The target was a bacterial enzyme resembling the ribosomal protein S18 acetylase RimI: MYPQFVIRAGRPSDADQLTKLAFLSKAHWGYPKEWLDLWHADLTVTPGMIESSIAYVAETEEQIIGFWVRAAVDSDEPTRGWLFVHPDHMGRGVARALWSELRKETAARGIKSFVIEADPNAVPFYLALGAEKIGEKESSVIPGRLFPILRVSV

The starting design was a 65-residue minibinder: DDEDKEEAREFAERQMKRGRENGEDVLVVFFNEDGEELQIRLDIKDYTVEELEEIIEKSVDEFFK

All structures and binding effects described here were computed, and none were measured.

The site centred on the target's N-terminal strand. The binder's first strand ran alongside it, with backbone hydrogen bonds from L27, V29 and F31 to target I7, F5 and P3. From the binder's first helix, F11 lay against target Q4, F5, V6 and E61, while R14 formed a salt bridge and Q15 a hydrogen bond with that glutamate. Further salt bridges joined binder E24 to target R11, and binder R41 to E101 on a target helix. Each trial edited the baseline, the best design up to that point.

Trial 1 combined E7S, V26I and V29I, and tied with the baseline on predicted affinity. On the binder's first strand, I26 reached target V6, and I29 added target A97 to its contact with F5. However, S7 largely let go of target M1, and the hydrogen bonds from binder F31 and E33 disappeared. Gains and losses may have cancelled, and the edits were dropped.

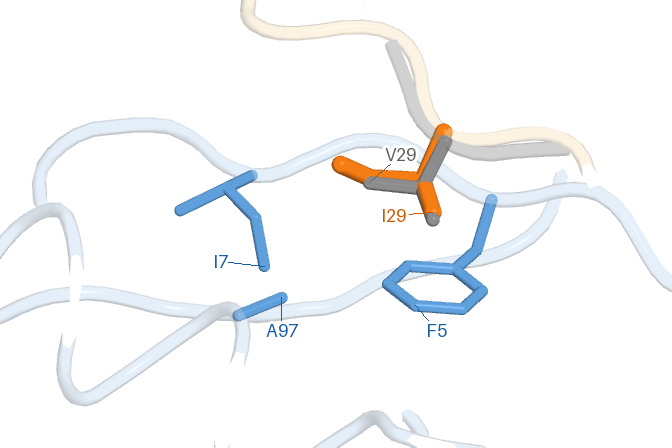
V29I with target F5, I7 and A97, showing the old side chain in gray, the new one in orange and target residues in blue. The close-ups each come from a single predicted structure, whose polar contacts are dashed; the text counts only contacts that most of the models share.

Trial 2 checked N32W, E33I and R41N in silico, and they looked like a large downgrade. W32 made new contacts with target Y2, P3, R92 and G93, but I33 gave up the hydrogen bond to target Y2, and neutral N41 lost the salt bridge to target E101. The pose shifted, with binder V28 replacing L27 against target I7. The new contacts apparently could not compensate.

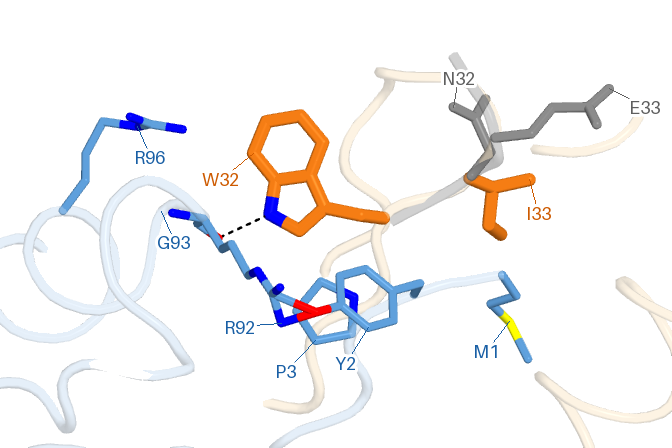
N32W and E33I with target M1, Y2, P3, R92, G93 and R96.

Trial 3 set E24G, L27E and E33K against the baseline, and predicted binding was far inferior. G24 lost the salt bridge to target R11, and K33 the hydrogen bond to target Y2. E27 kept its backbone pairing but placed a negative charge beside hydrophobic target I7 and acidic E101, probably a poor match for both.

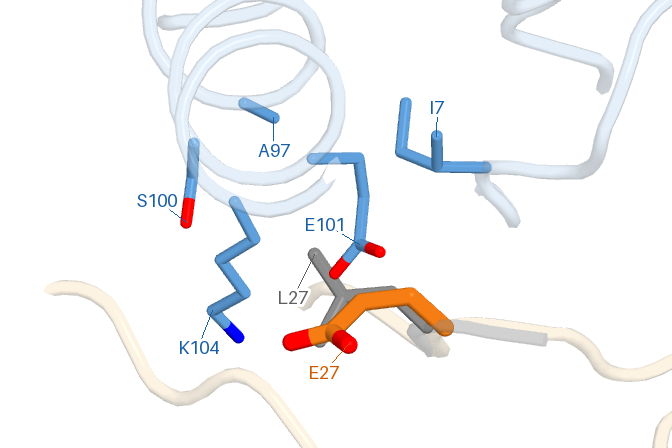
L27E with target I7, A97, S100, E101 and K104.

Trial 4 combined E7D, A8G and F30L, and won on predicted affinity. On the helix, D7 left target M1, and both it and G8 only grazed target Q4. L30 touched Q4 as the phenylalanine had, while binder F31 exchanged target P3 for Y2. Smaller side chains may have eased the fit around Q4, but the contacts offered no clear explanation. All three edits entered the baseline.

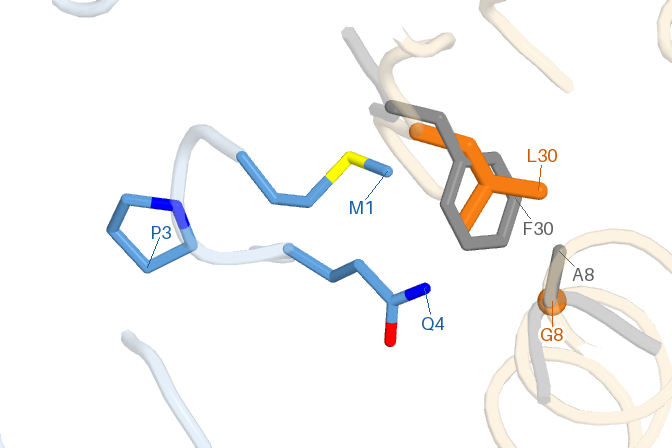
F30L and A8G with target M1, P3 and Q4.

Trial 5 checked G8H, R14K and E24D, which looked like a downgrade in the model. K14 and D24 preserved the salt bridges to target E61 and R11, and H8 gained a hydrogen bond to target Q4. Yet binder F11 lost target V6, and Q15 its hydrogen bond to target E61. Keeping the charges was not enough, perhaps because the helix sat differently.

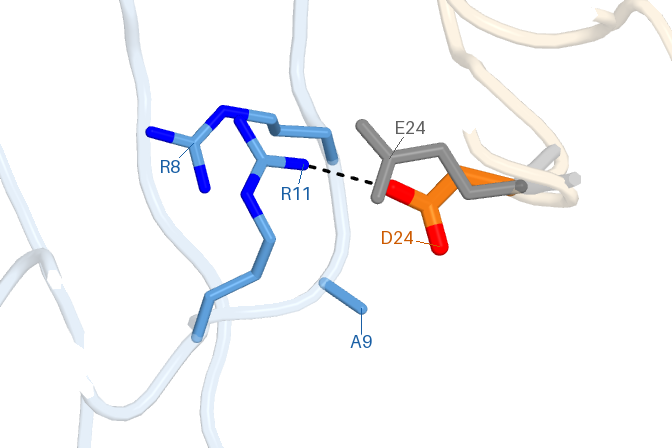
E24D with target R8, A9 and R11.

Trial 6 introduced F11L, Q15E and V29N, and predicted binding was far inferior. No reliable pose emerged, so any explanation rests on the old contacts. L11 removed a broadly engaged ring, E15 put an acid where glutamine had bonded to target E61, and N29 brought a polar group to target F5.

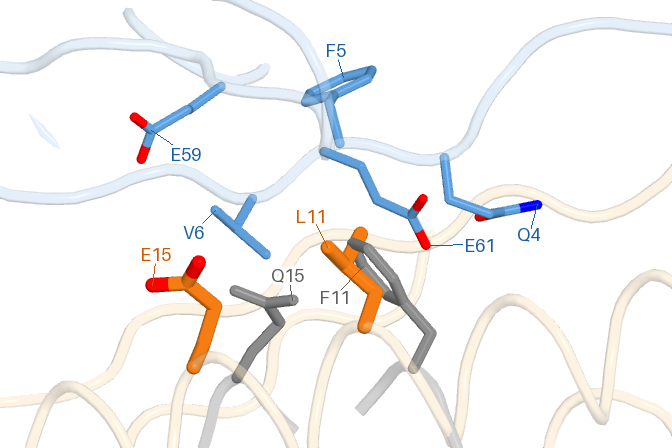
F11L and Q15E with target Q4, F5, V6, E59 and E61.

Trial 7 combined D7N, R14S and D43S, and lost heavily on predicted affinity. N7 still only brushed target Q4, and S43 gave up a faint contact with target K104. The clearest change was at target E61, which lost both its salt bridge, since S14 was short and uncharged, and its hydrogen bond from binder Q15. That probably accounted for much of the drop.

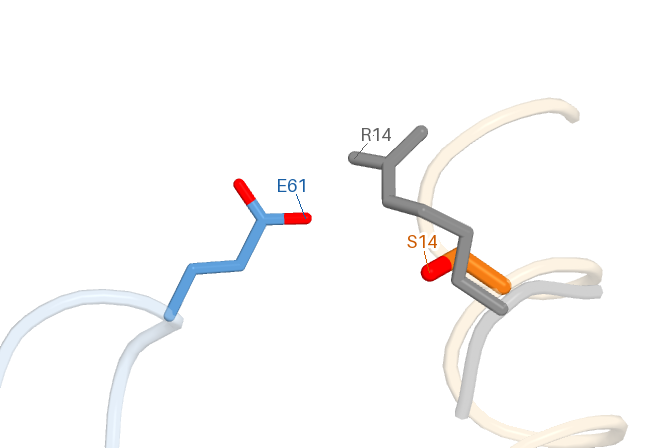
R14S with target E61.

Trial 8 checked Q15M, E24T and V29I in silico, and they looked like an upgrade. M15 stayed against target V6 without glutamine's hydrogen bond, T24 gave up the salt bridge to target R11, and I29 again reached target A97. Binder V28 also met target V6, R14 settled against target E61, and R18 bonded to that residue's backbone. Better hydrophobic contact plausibly outweighed the polar losses, though no single edit could be credited. All three were carried forward.

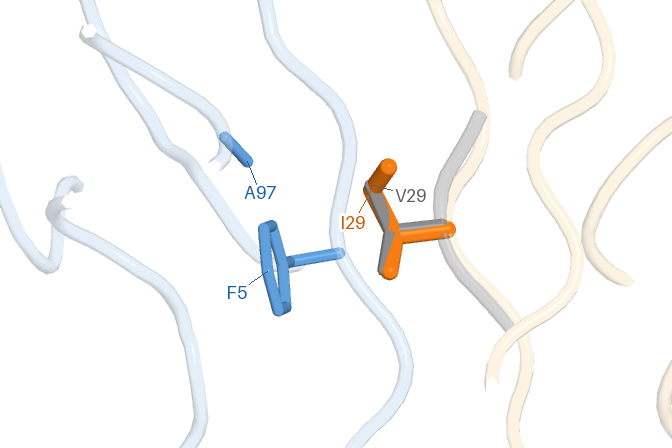
V29I with target F5 and A97.

Trial 9 set V26I, F31P and N32D against the new baseline, and predicted binding was indistinguishable. I26 gained target V6, while P31 kept target Y2 and traded F5 for P3 and Q4. Position 32 had no lasting target contact before or after. The end of the binder strand seemed to tolerate this exchange, but the baseline stayed.

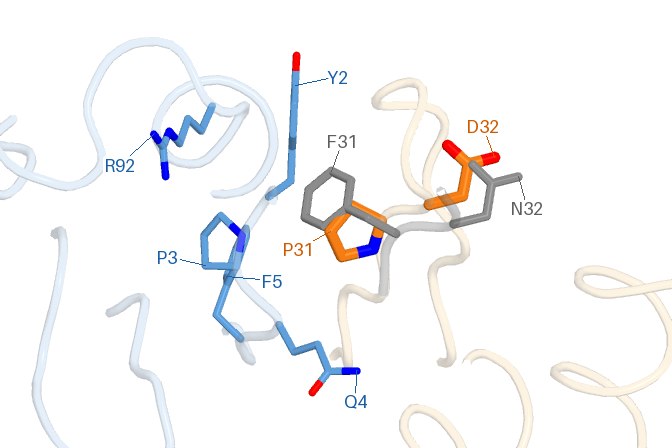
F31P and N32D with target Y2, P3, Q4, F5 and R92.

Trial 10 combined R18K, N22E and V26I, and tied on predicted affinity. K18 exchanged the hydrogen bond to target E61 for a salt bridge to target E59, and I26 again met target V6. E22 paired with target R11 but also sat near E59, where repulsion may have offset the gain. The edits were not kept.

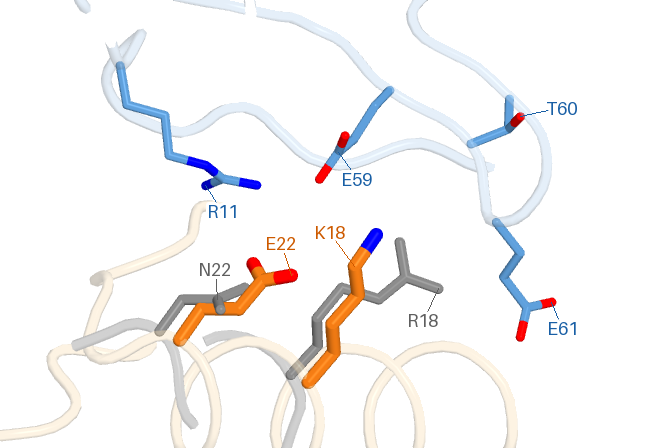
R18K and N22E with target R11, E59, T60 and E61.

Trial 11 checked V26I, V28L and E36D, which looked like a downgrade in the model. I26 gained target V6, L28 touched it as the valine had, and position 36 stayed clear of the target. The contacts did not explain the loss, although leucine generally suits a strand less well than valine.

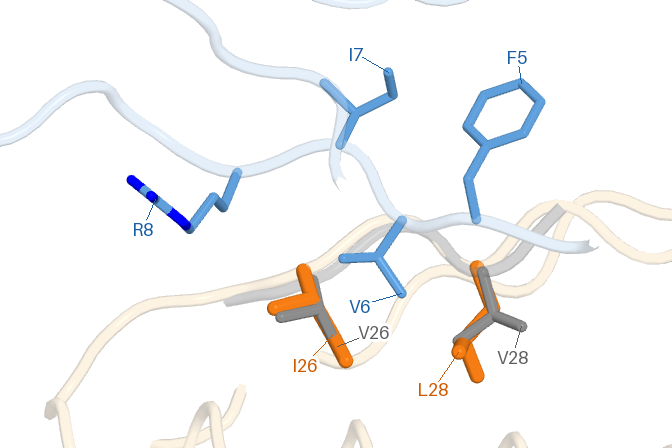
V26I and V28L with target F5, V6, I7 and R8.

Trial 12 introduced D4E, F31P and R41P, and predicted binding was inferior. E4 lost a faint contact with target M1, P31 repeated its earlier exchange, and binder I29 lost target A97. Since F31P had appeared in a tie, suspicion fell more on P41, which removed the salt bridge to target E101 and put a residue lacking a backbone NH into the binder's second strand.

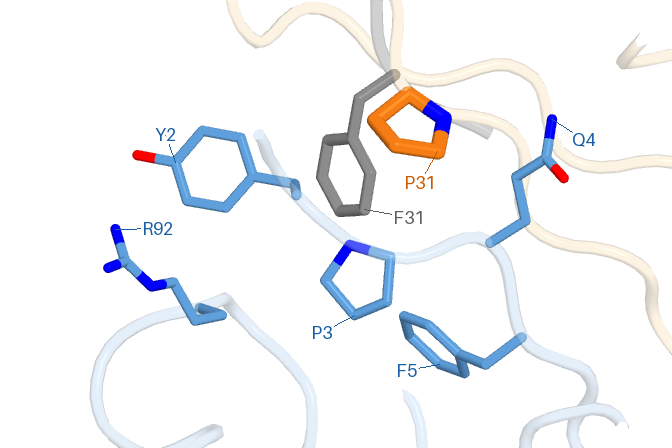
F31P with target Y2, P3, Q4, F5 and R92.

Trial 13 combined R18K, F31P and D34N, and lost on predicted affinity. K18 gave up the hydrogen bond to target E61, this time without gaining a salt bridge. P31 again left target F5, binder I29 lost target A97, and loop position 34 remained away from the target. R18K and F31P had each appeared in a tie, so their cost may have depended on the accompanying edits.

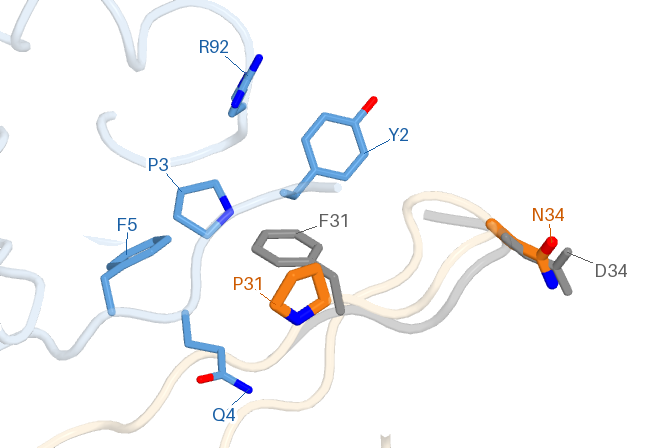
F31P and D34N with target Y2, P3, Q4, F5 and R92.

Trial 14 checked D7L, F11S and L27I in silico, and they looked like a large downgrade. L7 only skimmed target Y2, and I27 kept leucine's contacts with target I7 and E101. S11 bonded to target E61 and touched P3, but abandoned Q4, F5 and V6. A small polar group was probably a poor substitute for the ring covering that patch.

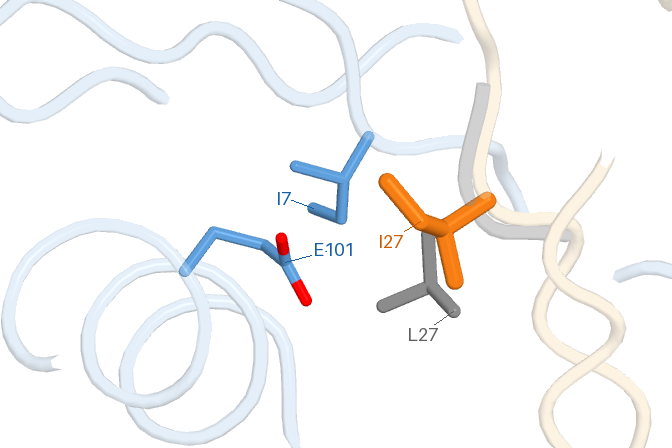
L27I with target I7 and E101.

Trial 15 set F11W, L30I and F31L against the baseline, and predicted binding was far inferior. W11 touched the same target residues as phenylalanine, but binder R14 lay less closely against target E61 and R18 lost its hydrogen bond there. I30 loosened from target Q4, and L31 from target Y2 and F5. The larger ring may have displaced the helix while the strand edits weakened their own contacts.

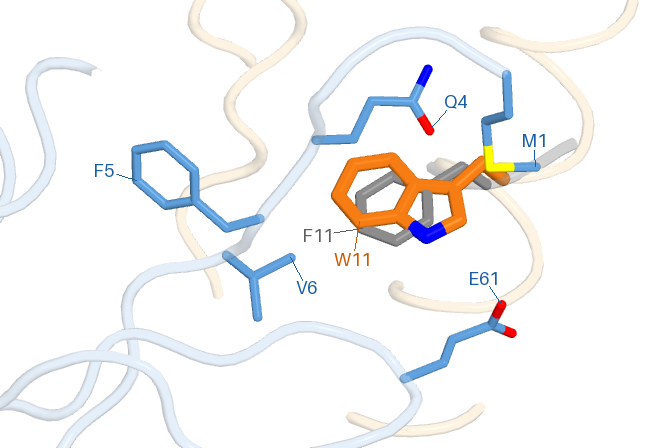
F11W with target M1, Q4, F5, V6 and E61.

Trial 16 combined F11H, R18K and F31V, and lost heavily on predicted affinity. The binder could not be placed with confidence. Judging from the baseline, H11 offered a smaller, more polar ring to target F5 and V6, K18 risked the bond to target E61, and V31 had less reach toward target Y2.

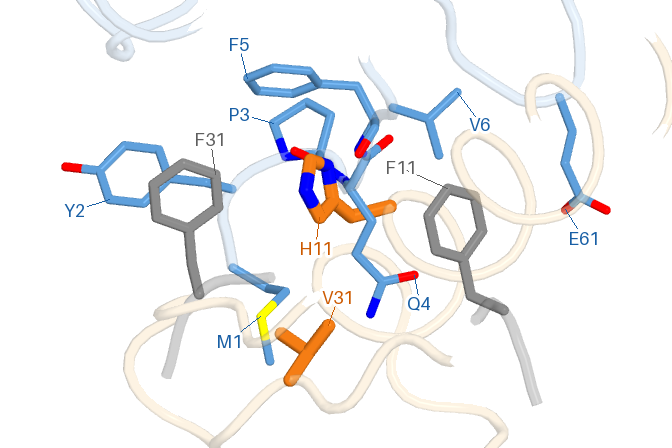
F11H and F31V, laid onto the earlier design's pose, with target M1, Y2, P3, Q4, F5, V6 and E61.

Trial 17 checked F11W, R18H and L27F, which looked like a large downgrade in the model. Again there was no trustworthy pose. W11 and F27 may have crowded their places beside target V6 and I7, and H18 was probably too short to reach the backbone of target E61.

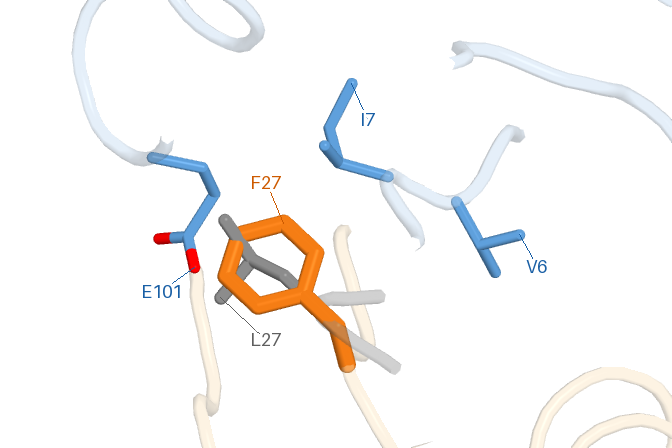
L27F, laid onto the earlier design's pose, with target V6, I7 and E101.

Trial 18 introduced D4S, L27F and G35K, and predicted binding was far inferior. S4 still only grazed target M1, K35 leaned on target Y2, and F27 retained the contacts with target I7 and E101. These contacts did not explain the drop. A tight shape requirement at position 27, or a need for glycine's flexibility at 35, could have.

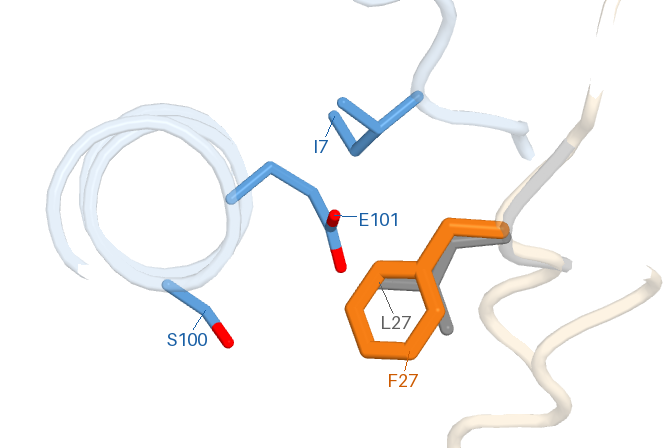
L27F with target I7, S100 and E101.

The best design overall came from trial 8 and carried E7D, A8G, Q15M, E24T, V29I and F30L. It had a confidently modelled interface and was predicted to bind far better than the start.

Its sequence was: DDEDKEDGREFAERMMKRGRENGTDVLVILFNEDGEELQIRLDIKDYTVEELEEIIEKSVDEFFK

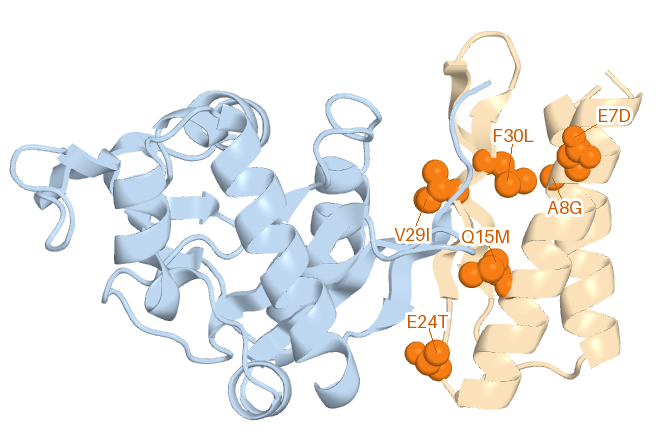
The final complex, with the target in pale blue, the binder in pale orange and side chains that differ from the start as orange spheres.

For this target, the predictions favored a binder strand paired with target F5 and I7 and lined with hydrophobic side chains: L27 against target I7, V28 against V6, I29 between F5 and A97, L30 against Q4, and F31 against Y2 and F5. On the binder helix, they favored phenylalanine at 11 and methionine at 15 over target V6, with arginines at 14 and 18 holding target E61. Binder R41 supplied a positive partner for target E101, whereas the salt bridge from binder position 24 appeared dispensable.

The predictions argued most strongly against replacing binder F11 or L27, since every variant that did so fared far worse, even with similar side chains. Variants that replaced R14 or R41, or put an acid at 15 or a polar group at 29, also lost. Edits always came in groups, so these preferences remain inferences. Extra contact alone was not enough: V26I repeatedly reached target V6 without ever appearing in an improved design.